# Side-chain preferences at the surface of a Saprolegniaceae protein-tyrosine-phosphatase

A phenylalanine, set beside an aspartate in a loop, was the most distinctive residue of the site examined on this protein-tyrosine-phosphatase from Saprolegniaceae. The site extended from that loop to the helix at the target's amino terminus, and the binder was a three-helix minibinder of 67 residues. Nothing was tested at the bench: the structures and all effects on binding were computational predictions.

Target sequence: MLAELEQRAQTWKVQWASEILPGLWLGSGNAASKLETLQRHRITHILNVADDVPNFHPSAFTYGNLGVTDFGQDVGIRRVFPTAFAFLDDALARDDGRVLVHCAAGANRSATVVLAYLMHAKKMALADAWAHVRSRRRGICPLRDNRKELMAFELELFGCYSFQSLDAFLELR

Starting binder: MPTPEEREEVRKILERTLKKFKKALEKGDDEDYMAYLMMLAGDFWEMLTDDDNFSDFMEYLKAFLKQ

Predicted complex (target, then binder):
Amino acid sequence: MLAELEQRAQTWKVQWASEILPGLWLGSGNAASKLETLQRHRITHILNVADDVPNFHPSAFTYGNLGVTDFGQDVGIRRVFPTAFAFLDDALARDDGRVLVHCAAGANRSATVVLAYLMHAKKMALADAWAHVRSRRRGICPLRDNRKELMAFELELFGCYSFQSLDAFLELR
Amino acid sequence: MPTPEEREEVRKILERTLKKFKKALEKGDDEDYMAYLMMLAGDFWEMLTDDDNFSDFMEYLKAFLKQ
């Protein structure tokens, strides 16, 4: 059991930040803590999705905070999508705007927000958004409740699902 | 580098995450959830220790579970 969990956890633990679109980065709280690395990537904005990771550099970057509770204790992550999208749209509209979207691990909450943003901003079906984000950051694994929220958002946006079922989506690890 | 105050916040989060993992393991919870908690605890532990060797974290985790 523990050895099997270790192998699975290491599959998701890759790099701390990954560029998903030009100027849009997805990463961990560890990435958000590393000032020198953030400056090397010319980050200007940080969208902290988590309620359990501090803003490490509040005087150096423009912060947004979504306050999403992990582990199914949130009322539903879709609640933050309008705020997240406005922040990302504003940041990415700047010529020099480069945004890090992060939570603790960069695998669940922040990955969910980035997937939703691709569906919203790029009109991508969820399956296509998934494939795109996975090609840039292997270590994403939204948990069951967040995958349900993504499928519900896809139905809201497009009137259909790109995965056959939640179980089919959950098989993608 | 995180400040001492930020390190203390991360330490508290690590402890809560480890307790959640131990509880989930004891009740045989969803394996993706348990693996996610393990990965998350490893990331917080890495922030505190500056040690990115996951095997070192696993030794720490195994000791925590025996308490």

The binder's second helix supplied most of the starting interface. Its Tyr33, Tyr36, Leu37 and Leu40 gathered around target Phe71, while its Met34, Ala35, Met38 and Met39 lay against the target's amino-terminal helix. Charged binder residues paired with target Arg8, Lys13, Lys34 and Arg173. A script chose the replacements, and each design was compared with the template, meaning the best design up to that point.

## The binder's loops and the polar rim

Pro2Lys, in the binder's amino-terminal loop, was predicted to be neutral. The proline had grazed target Phe56, and the lysine made an equally tenuous contact with target Ser33. Exchanging one marginal contact for another apparently mattered little, and the starting design remained the template.

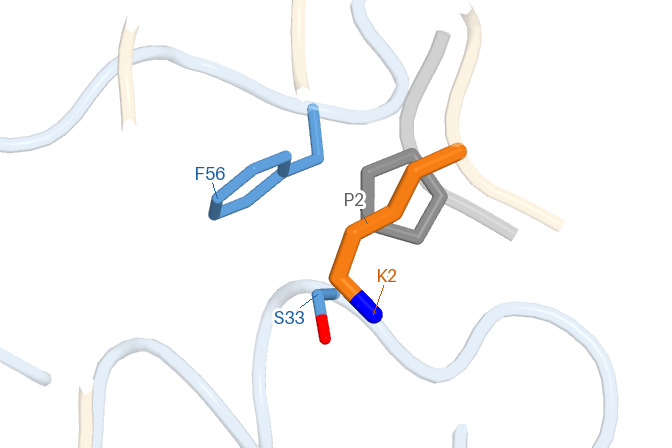
Binder Pro2Lys near target Ser33 and Phe56, with the old side chain in gray, the new one in orange and target residues in blue. Throughout, dashed lines are the polar contacts of just the one model drawn; a bond that most other predictions lack is treated as absent in the text.

The prediction for Asp52Glu, in the loop between the binder's second and third helices, was likewise neutral. Neither the aspartate nor the longer glutamate held a steady contact with the target, and the replacement was not retained.

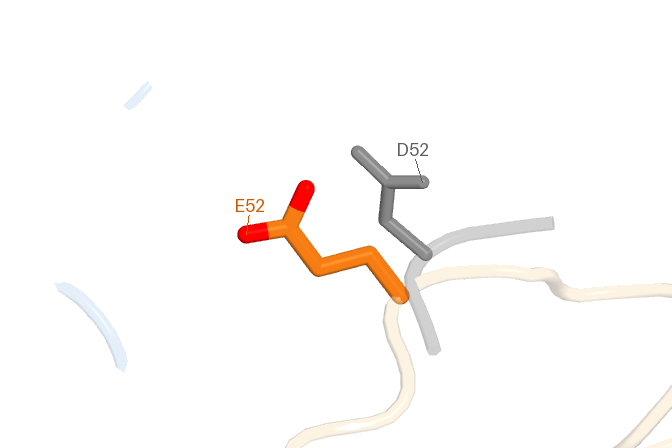
Binder Asp52Glu, with no target residue close enough to be drawn.

Glu46Lys, a charge reversal late in the second helix, was predicted to be deleterious. The glutamate had formed a salt bridge with target Lys13 and a hydrogen bond with target Asn30, whereas the lysine only brushed Asn30. Binder Asp43 and Phe54 also lost their contacts with Lys13, which suggested that a positive charge was poorly placed beside this basic residue.

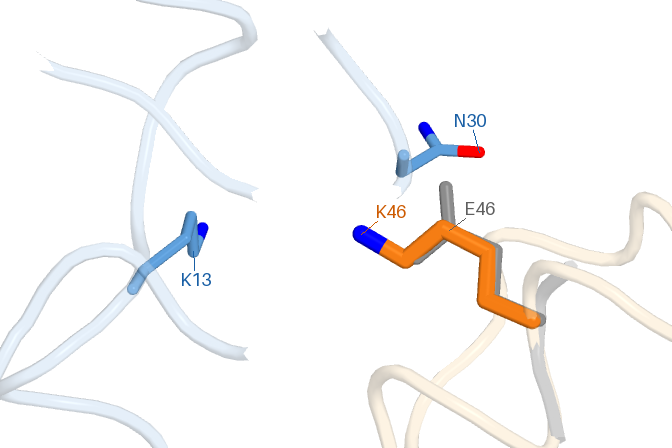
Binder Glu46Lys with target Lys13 and Asn30.

## The second helix and its flanking loops

Tyr33Asp, early in the second helix, was predicted to be beneficial and became the template. Both side chains touched target Phe71, but the surrounding contacts changed. Binder Lys20 and Leu40 lost their packing with Phe71, while Asp43 gained a backbone hydrogen bond with target Asn30, Glu46 settled against that residue, and Phe44 reached target Asp52. Removing the ring may have allowed the far end of the helix to seat more closely.

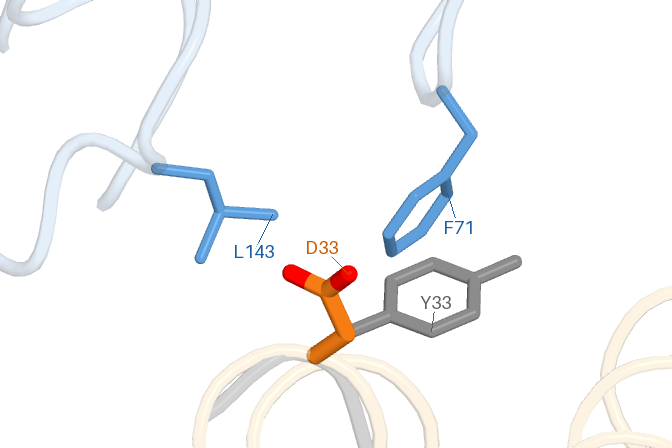
Binder Tyr33Asp with target Phe71 and Leu143.

For Gly42Arg, further along the same helix, the predicted effect was deleterious. The glycine had no stable partner, and the arginine added a hydrogen bond to the backbone of target Trp12. Other contacts were rearranged, however, with binder Met38 leaving target Leu2, Glu46 leaving Asn30 and Phe54 moving from Lys13 to Ala9. The new bond probably did not repay the cost of accommodating so large a side chain.

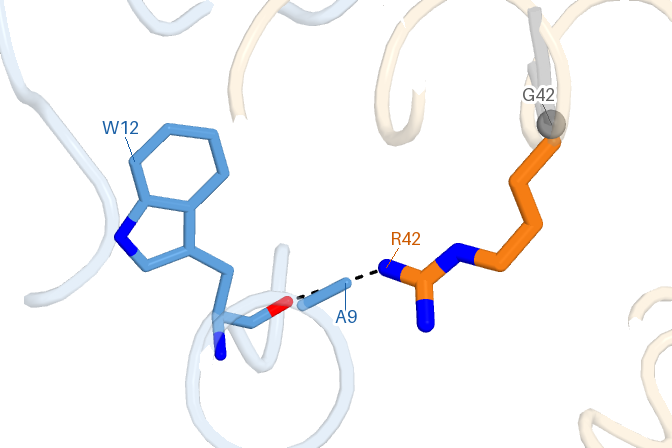
Binder Gly42Arg with target Ala9 and Trp12.

Leu40Val+Phe54Arg was predicted to be deleterious as well. Valine, like leucine, made only glancing contacts near target Ala104 and Ala105. In the third helix, the phenylalanine had covered target Glu6, Gln10 and Lys13, and the arginine traded this for a salt bridge with Glu6. Loss of aromatic packing was a plausible cause, although the replacements could not be judged separately.

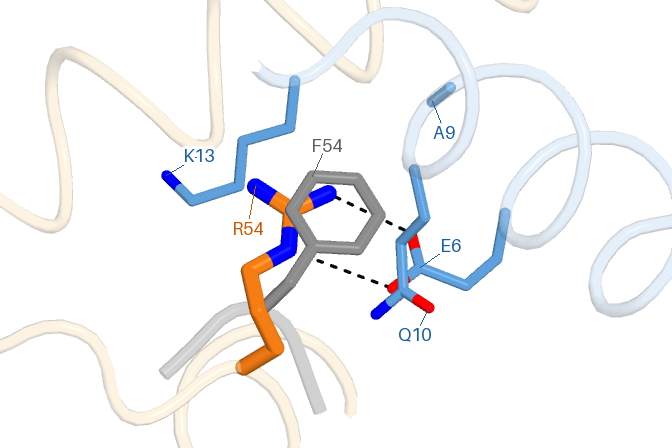
The Phe54Arg replacement in the binder, with target Glu6, Ala9, Gln10 and Lys13.

Asp50Pro, in the loop after the second helix, also had a deleterious predicted effect. The aspartate had paired with target Lys34, while the proline found no lasting partner, and binder Met38 and Met58 both lost contact with target Leu2. The missing salt bridge offered the simplest explanation, though proline's restriction of the backbone may have contributed. The template remained the Tyr33Asp design.

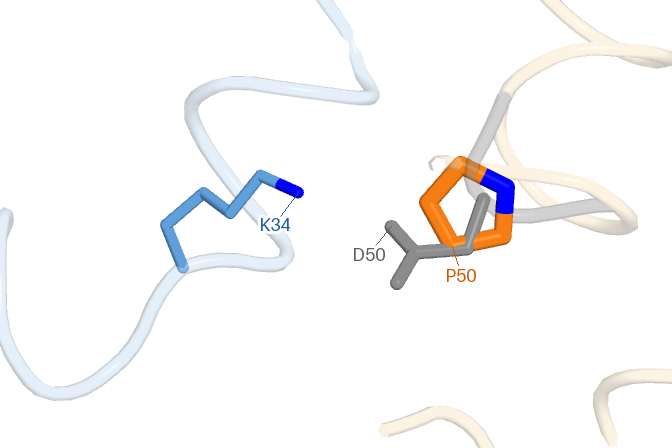
Binder Asp50Pro with target Lys34.

Introduced into this template, Pro2Lys was predicted to be beneficial and was carried forward. Proline and lysine both rested against target Phe56, so the contacts did not explain the gain. Since the same replacement had been neutral in the starting design, its value appeared to depend on the background.

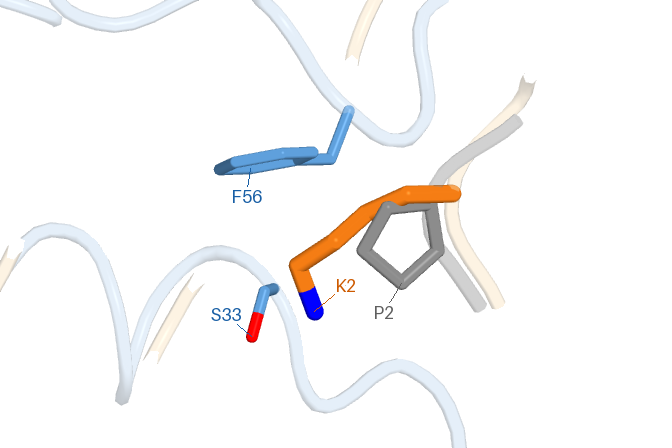
Binder Pro2Lys in the Asp33 background, with target Ser33 and Phe56.

Asp52Glu, returning in the binder that now carried Lys2 and Asp33, was predicted to be deleterious. The aspartate had lightly touched target Gln15, and the glutamate skimmed both Gln15 and Lys34. These faint contacts gave no clear reason why a previously neutral replacement should now carry a cost.

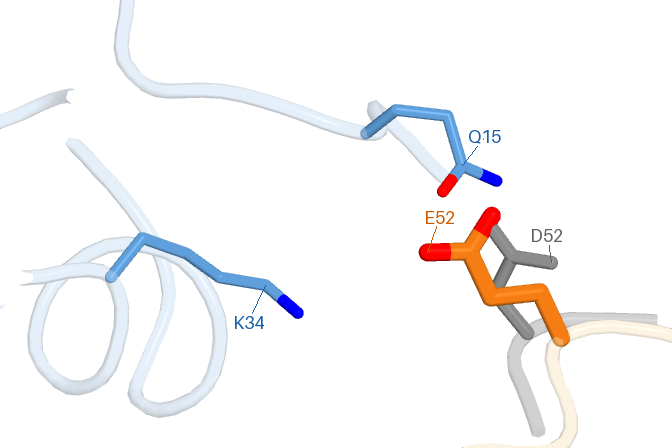
Binder Asp52Glu with target Gln15 and Lys34.

## The interface center and its edges

Leu37Phe, in the second helix, was predicted to be strongly deleterious. Both residues lay against target Phe71, so no lost contact accounted for the size of the effect. Although aromatic rings often pair well, this position may have had room for leucine but not for a larger, rigid ring.

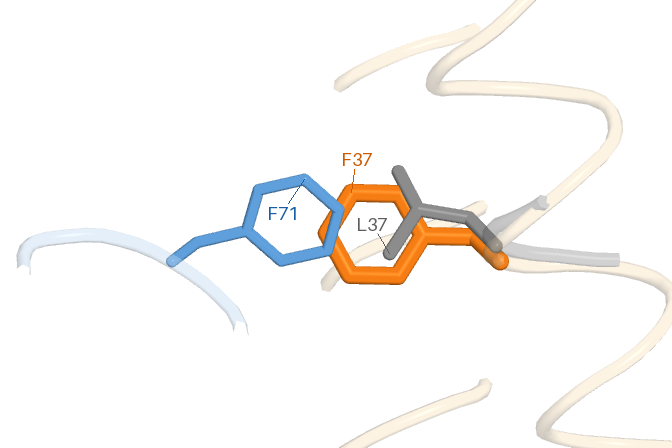
Binder Leu37Phe with target Phe71.

At the adjacent position, Met38Gln also carried a strongly deleterious prediction. The methionine had fitted among target Leu2, Leu5, Glu6 and Ala9, whereas the glutamine design could not be placed on the target with any confidence. The side chains are similar in length, so the likely difficulty was a polar amide in a largely nonpolar patch.

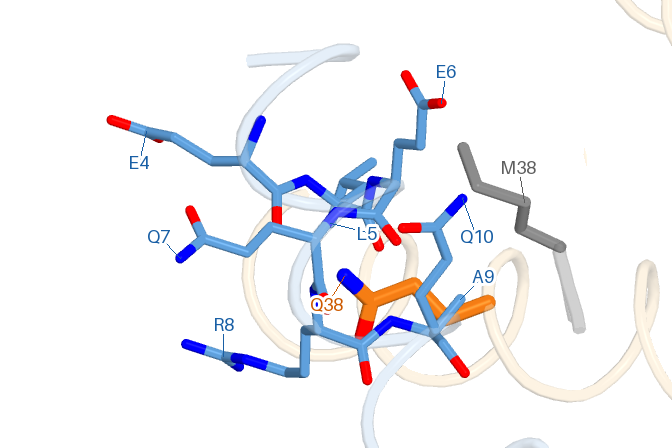
Binder Met38Gln, laid onto the earlier design's pose, with target residues Glu4 through Gln10.

A strongly deleterious effect was predicted for Met47Val, near the end of the second helix. The methionine had contacted target Gly29 and Asn30, with a backbone hydrogen bond to the latter, and valine kept only the packing against Asn30. Binder Asp43 also lost its contacts with Asn30 and Ala105, and gains elsewhere did not compensate. Valine is short, β-branched and less suited to helices, and probably could not fill the same space.

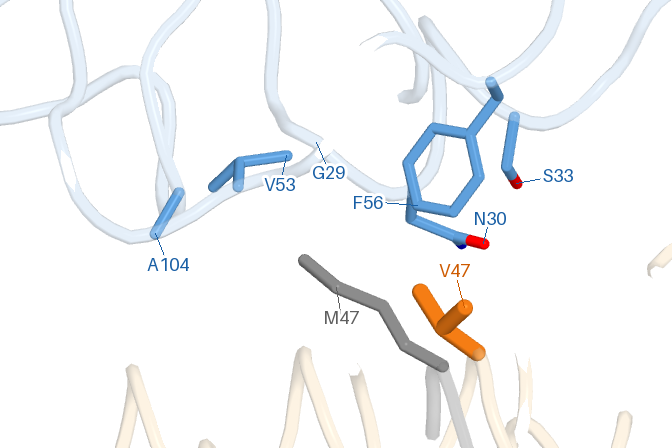
Binder Met47Val with target Gly29, Asn30, Ser33, Val53, Phe56 and Ala104.

Lys2Leu+Asp52Glu was predicted to be deleterious. Leucine lay against target Phe56 as lysine had, and the glutamate remained in slight contact with target Gln15. Along the second helix, binder Leu40 gained packing while Asp43, Phe44 and Glu46 lost some. Because Asp52Glu alone had been deleterious in this template, the result could not be attributed to the leucine.

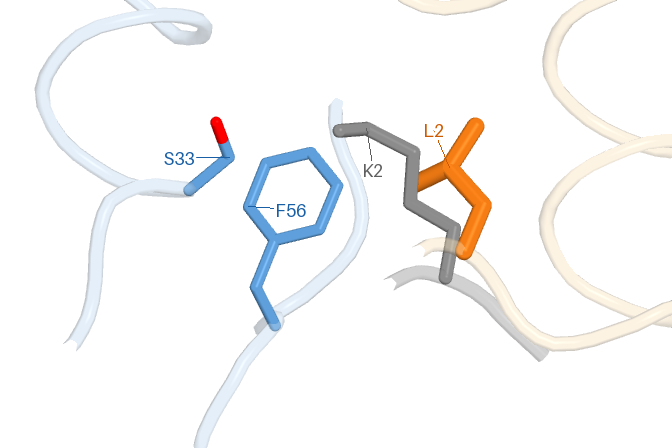
The Lys2Leu replacement in the binder, with target Ser33 and Phe56.

Asp43Ala, in the second helix, was predicted to be beneficial and gave a new template. The aspartate had made a salt bridge with target Lys13 and a backbone hydrogen bond with Asn30, and alanine preserved only its contact with Ala105. Meanwhile, binder Met47 reached target Phe56, and binder Lys2 formed a hydrogen bond with Ser33, albeit close to the like-charged Lys34. A small, helix-favoring residue may have suited this spot better than a carboxylate, which is costly to withdraw from water.

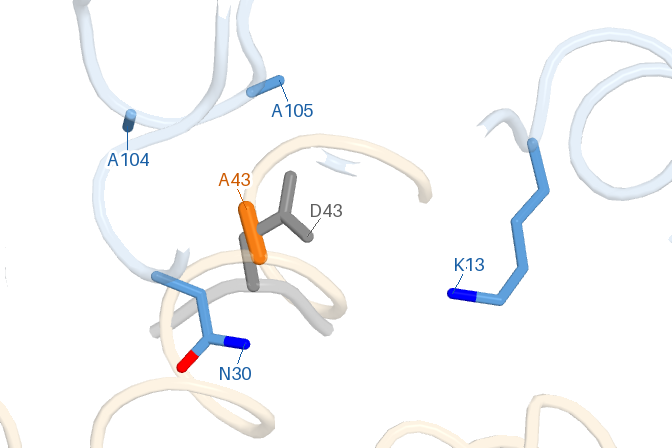
Binder Asp43Ala with target Lys13, Asn30, Ala104 and Ala105.

The predicted effect of Met34Arg, earlier in that helix, was neutral, and the template was unchanged. Arginine maintained the methionine's contact with target Leu5, although binder Glu31 parted from target Met1. The aliphatic portion of arginine presumably stood in for methionine while its charge remained exposed.

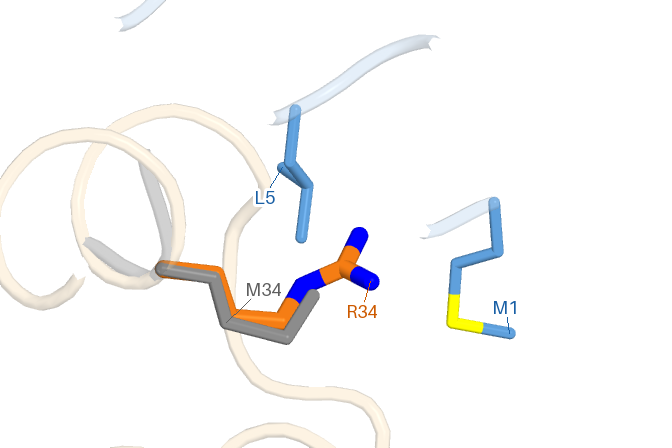
Binder Met34Arg with target Met1 and Leu5.

Asp33Phe was predicted to be strongly deleterious. The phenylalanine still touched target Phe71, but the binder shifted on the target, and its Lys2, Glu6 and Val10 lost their contacts with target Phe56 or Pro54. Taken with Tyr33Asp, this suggested that an aromatic ring at position 33 hindered the seating of distant parts of the binder.

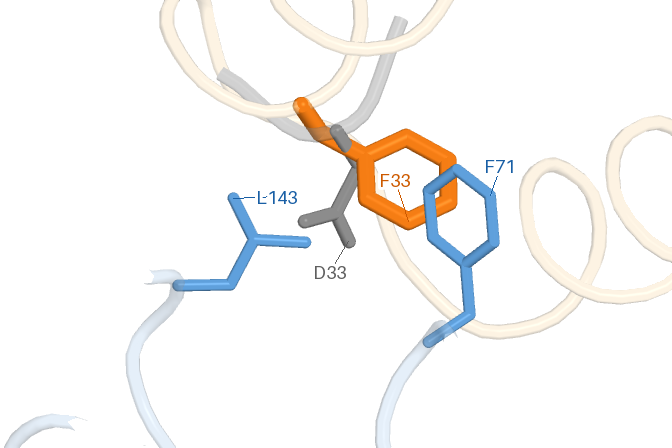
Binder Asp33Phe with target Phe71 and Leu143.

Val10Leu+Leu40Arg was predicted to be beneficial, and both replacements entered the template. In the first helix, leucine touched target Pro54 more lightly than valine had. At position 40, where leucine had merely skirted target Asp70, Ala104 and Arg109, arginine formed salt bridges with target Asp52 and Asp70, despite the nearby positive charge of Arg109. This charge pairing was the more likely source of the gain, but neither replacement was examined alone.

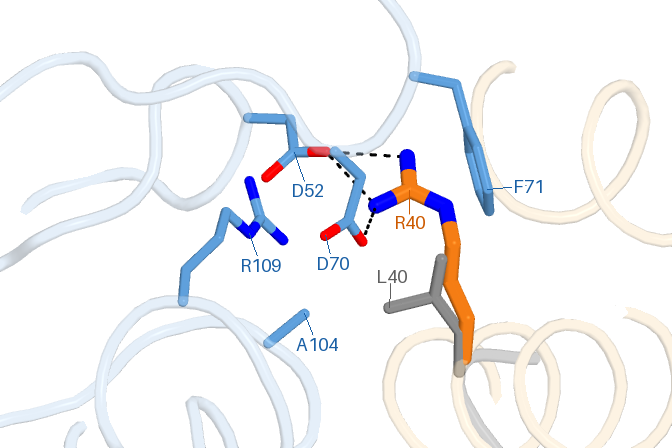
The Leu40Arg replacement in the binder, with target Asp52, Asp70, Phe71, Ala104 and Arg109.

Ile13Glu, in the first helix, gave a neutral prediction and was not adopted. The glutamate lay against target Asp52 as the isoleucine had, while bringing like charges together. The expected repulsion may have been softened by solvent or by binder Arg40, which paired with the same aspartate.

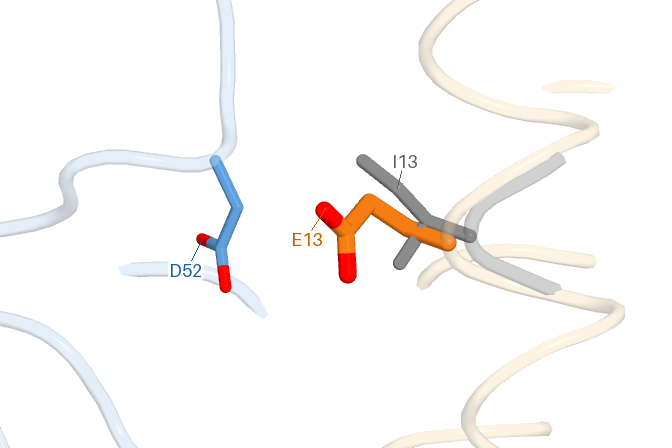
Binder Ile13Glu with target Asp52.

Met39Leu, in the middle of the second helix, was predicted to be neutral and left the template as it stood. The methionine had contacted target Ala9 and Trp12, and leucine kept Trp12 while exchanging Ala9 for Lys13 and Ala105. With small gains and losses elsewhere, either hydrophobic side chain seemed adequate.

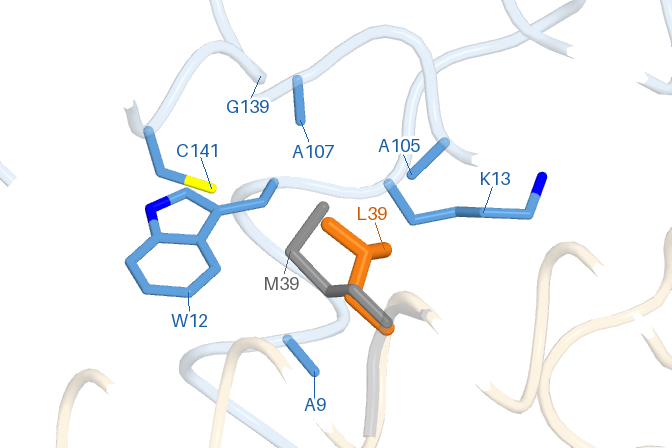
Binder Met39Leu with target Ala9, Trp12, Lys13, Ala105, Ala107, Gly139 and Cys141.

## The interface as a whole

The best design was the template established by Val10Leu+Leu40Arg, carrying Pro2Lys+Val10Leu+Tyr33Asp+Leu40Arg+Asp43Ala. Together these replacements were predicted to be strongly beneficial relative to the starting binder, and the interface was modelled with confidence.

Final binder: MKTPEEREELRKILERTLKKFKKALEKGDDEDDMAYLMMRAGAFWEMLTDDDNFSDFMEYLKAFLKQ

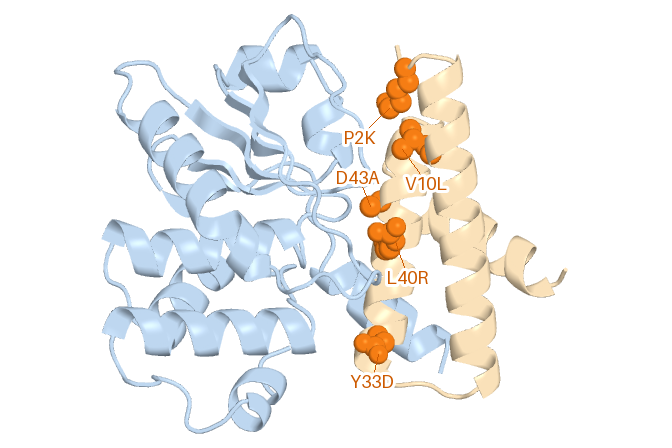
The final complex, with the target in pale blue, the binder in pale orange and side chains that differ from the start as orange spheres.

The predictions favored a binder whose second helix presented nonpolar side chains of the appropriate size. The most sensitive of these were Leu37 against target Phe71, Met38 against the target's amino-terminal helix, and Met47 beside target Gly29 and Asn30. Position 39 accepted methionine or leucine against target Trp12, and position 34 accepted methionine or arginine against target Leu5. Binder Tyr36, hydrogen-bonded to target Asp70, and Phe54, lying along the target helix, were also prominent, although the former was never varied and the latter was varied only in combination.

Around this core, the predictions favored acidic residues at binder positions 46 and 50, facing target Lys13 and Lys34, while the unvaried Glu31 and Asp32 paired with target Arg8. Small side chains were preferred at two positions, aspartate at 33 and alanine at 43, even though the latter gave up a salt bridge. Arginine at 40, accompanied by leucine at 10, complemented target Asp52 and Asp70, and lysine at 2 helped once Asp33 was present.

The changes to avoid, on these predictions, were above all an aromatic ring at binder position 33 or 37, a polar amide at 38 and a short, branched residue at 47. Smaller penalties accompanied arginine at 42, lysine at 46, proline at 50 and, in the later background, glutamate at 52.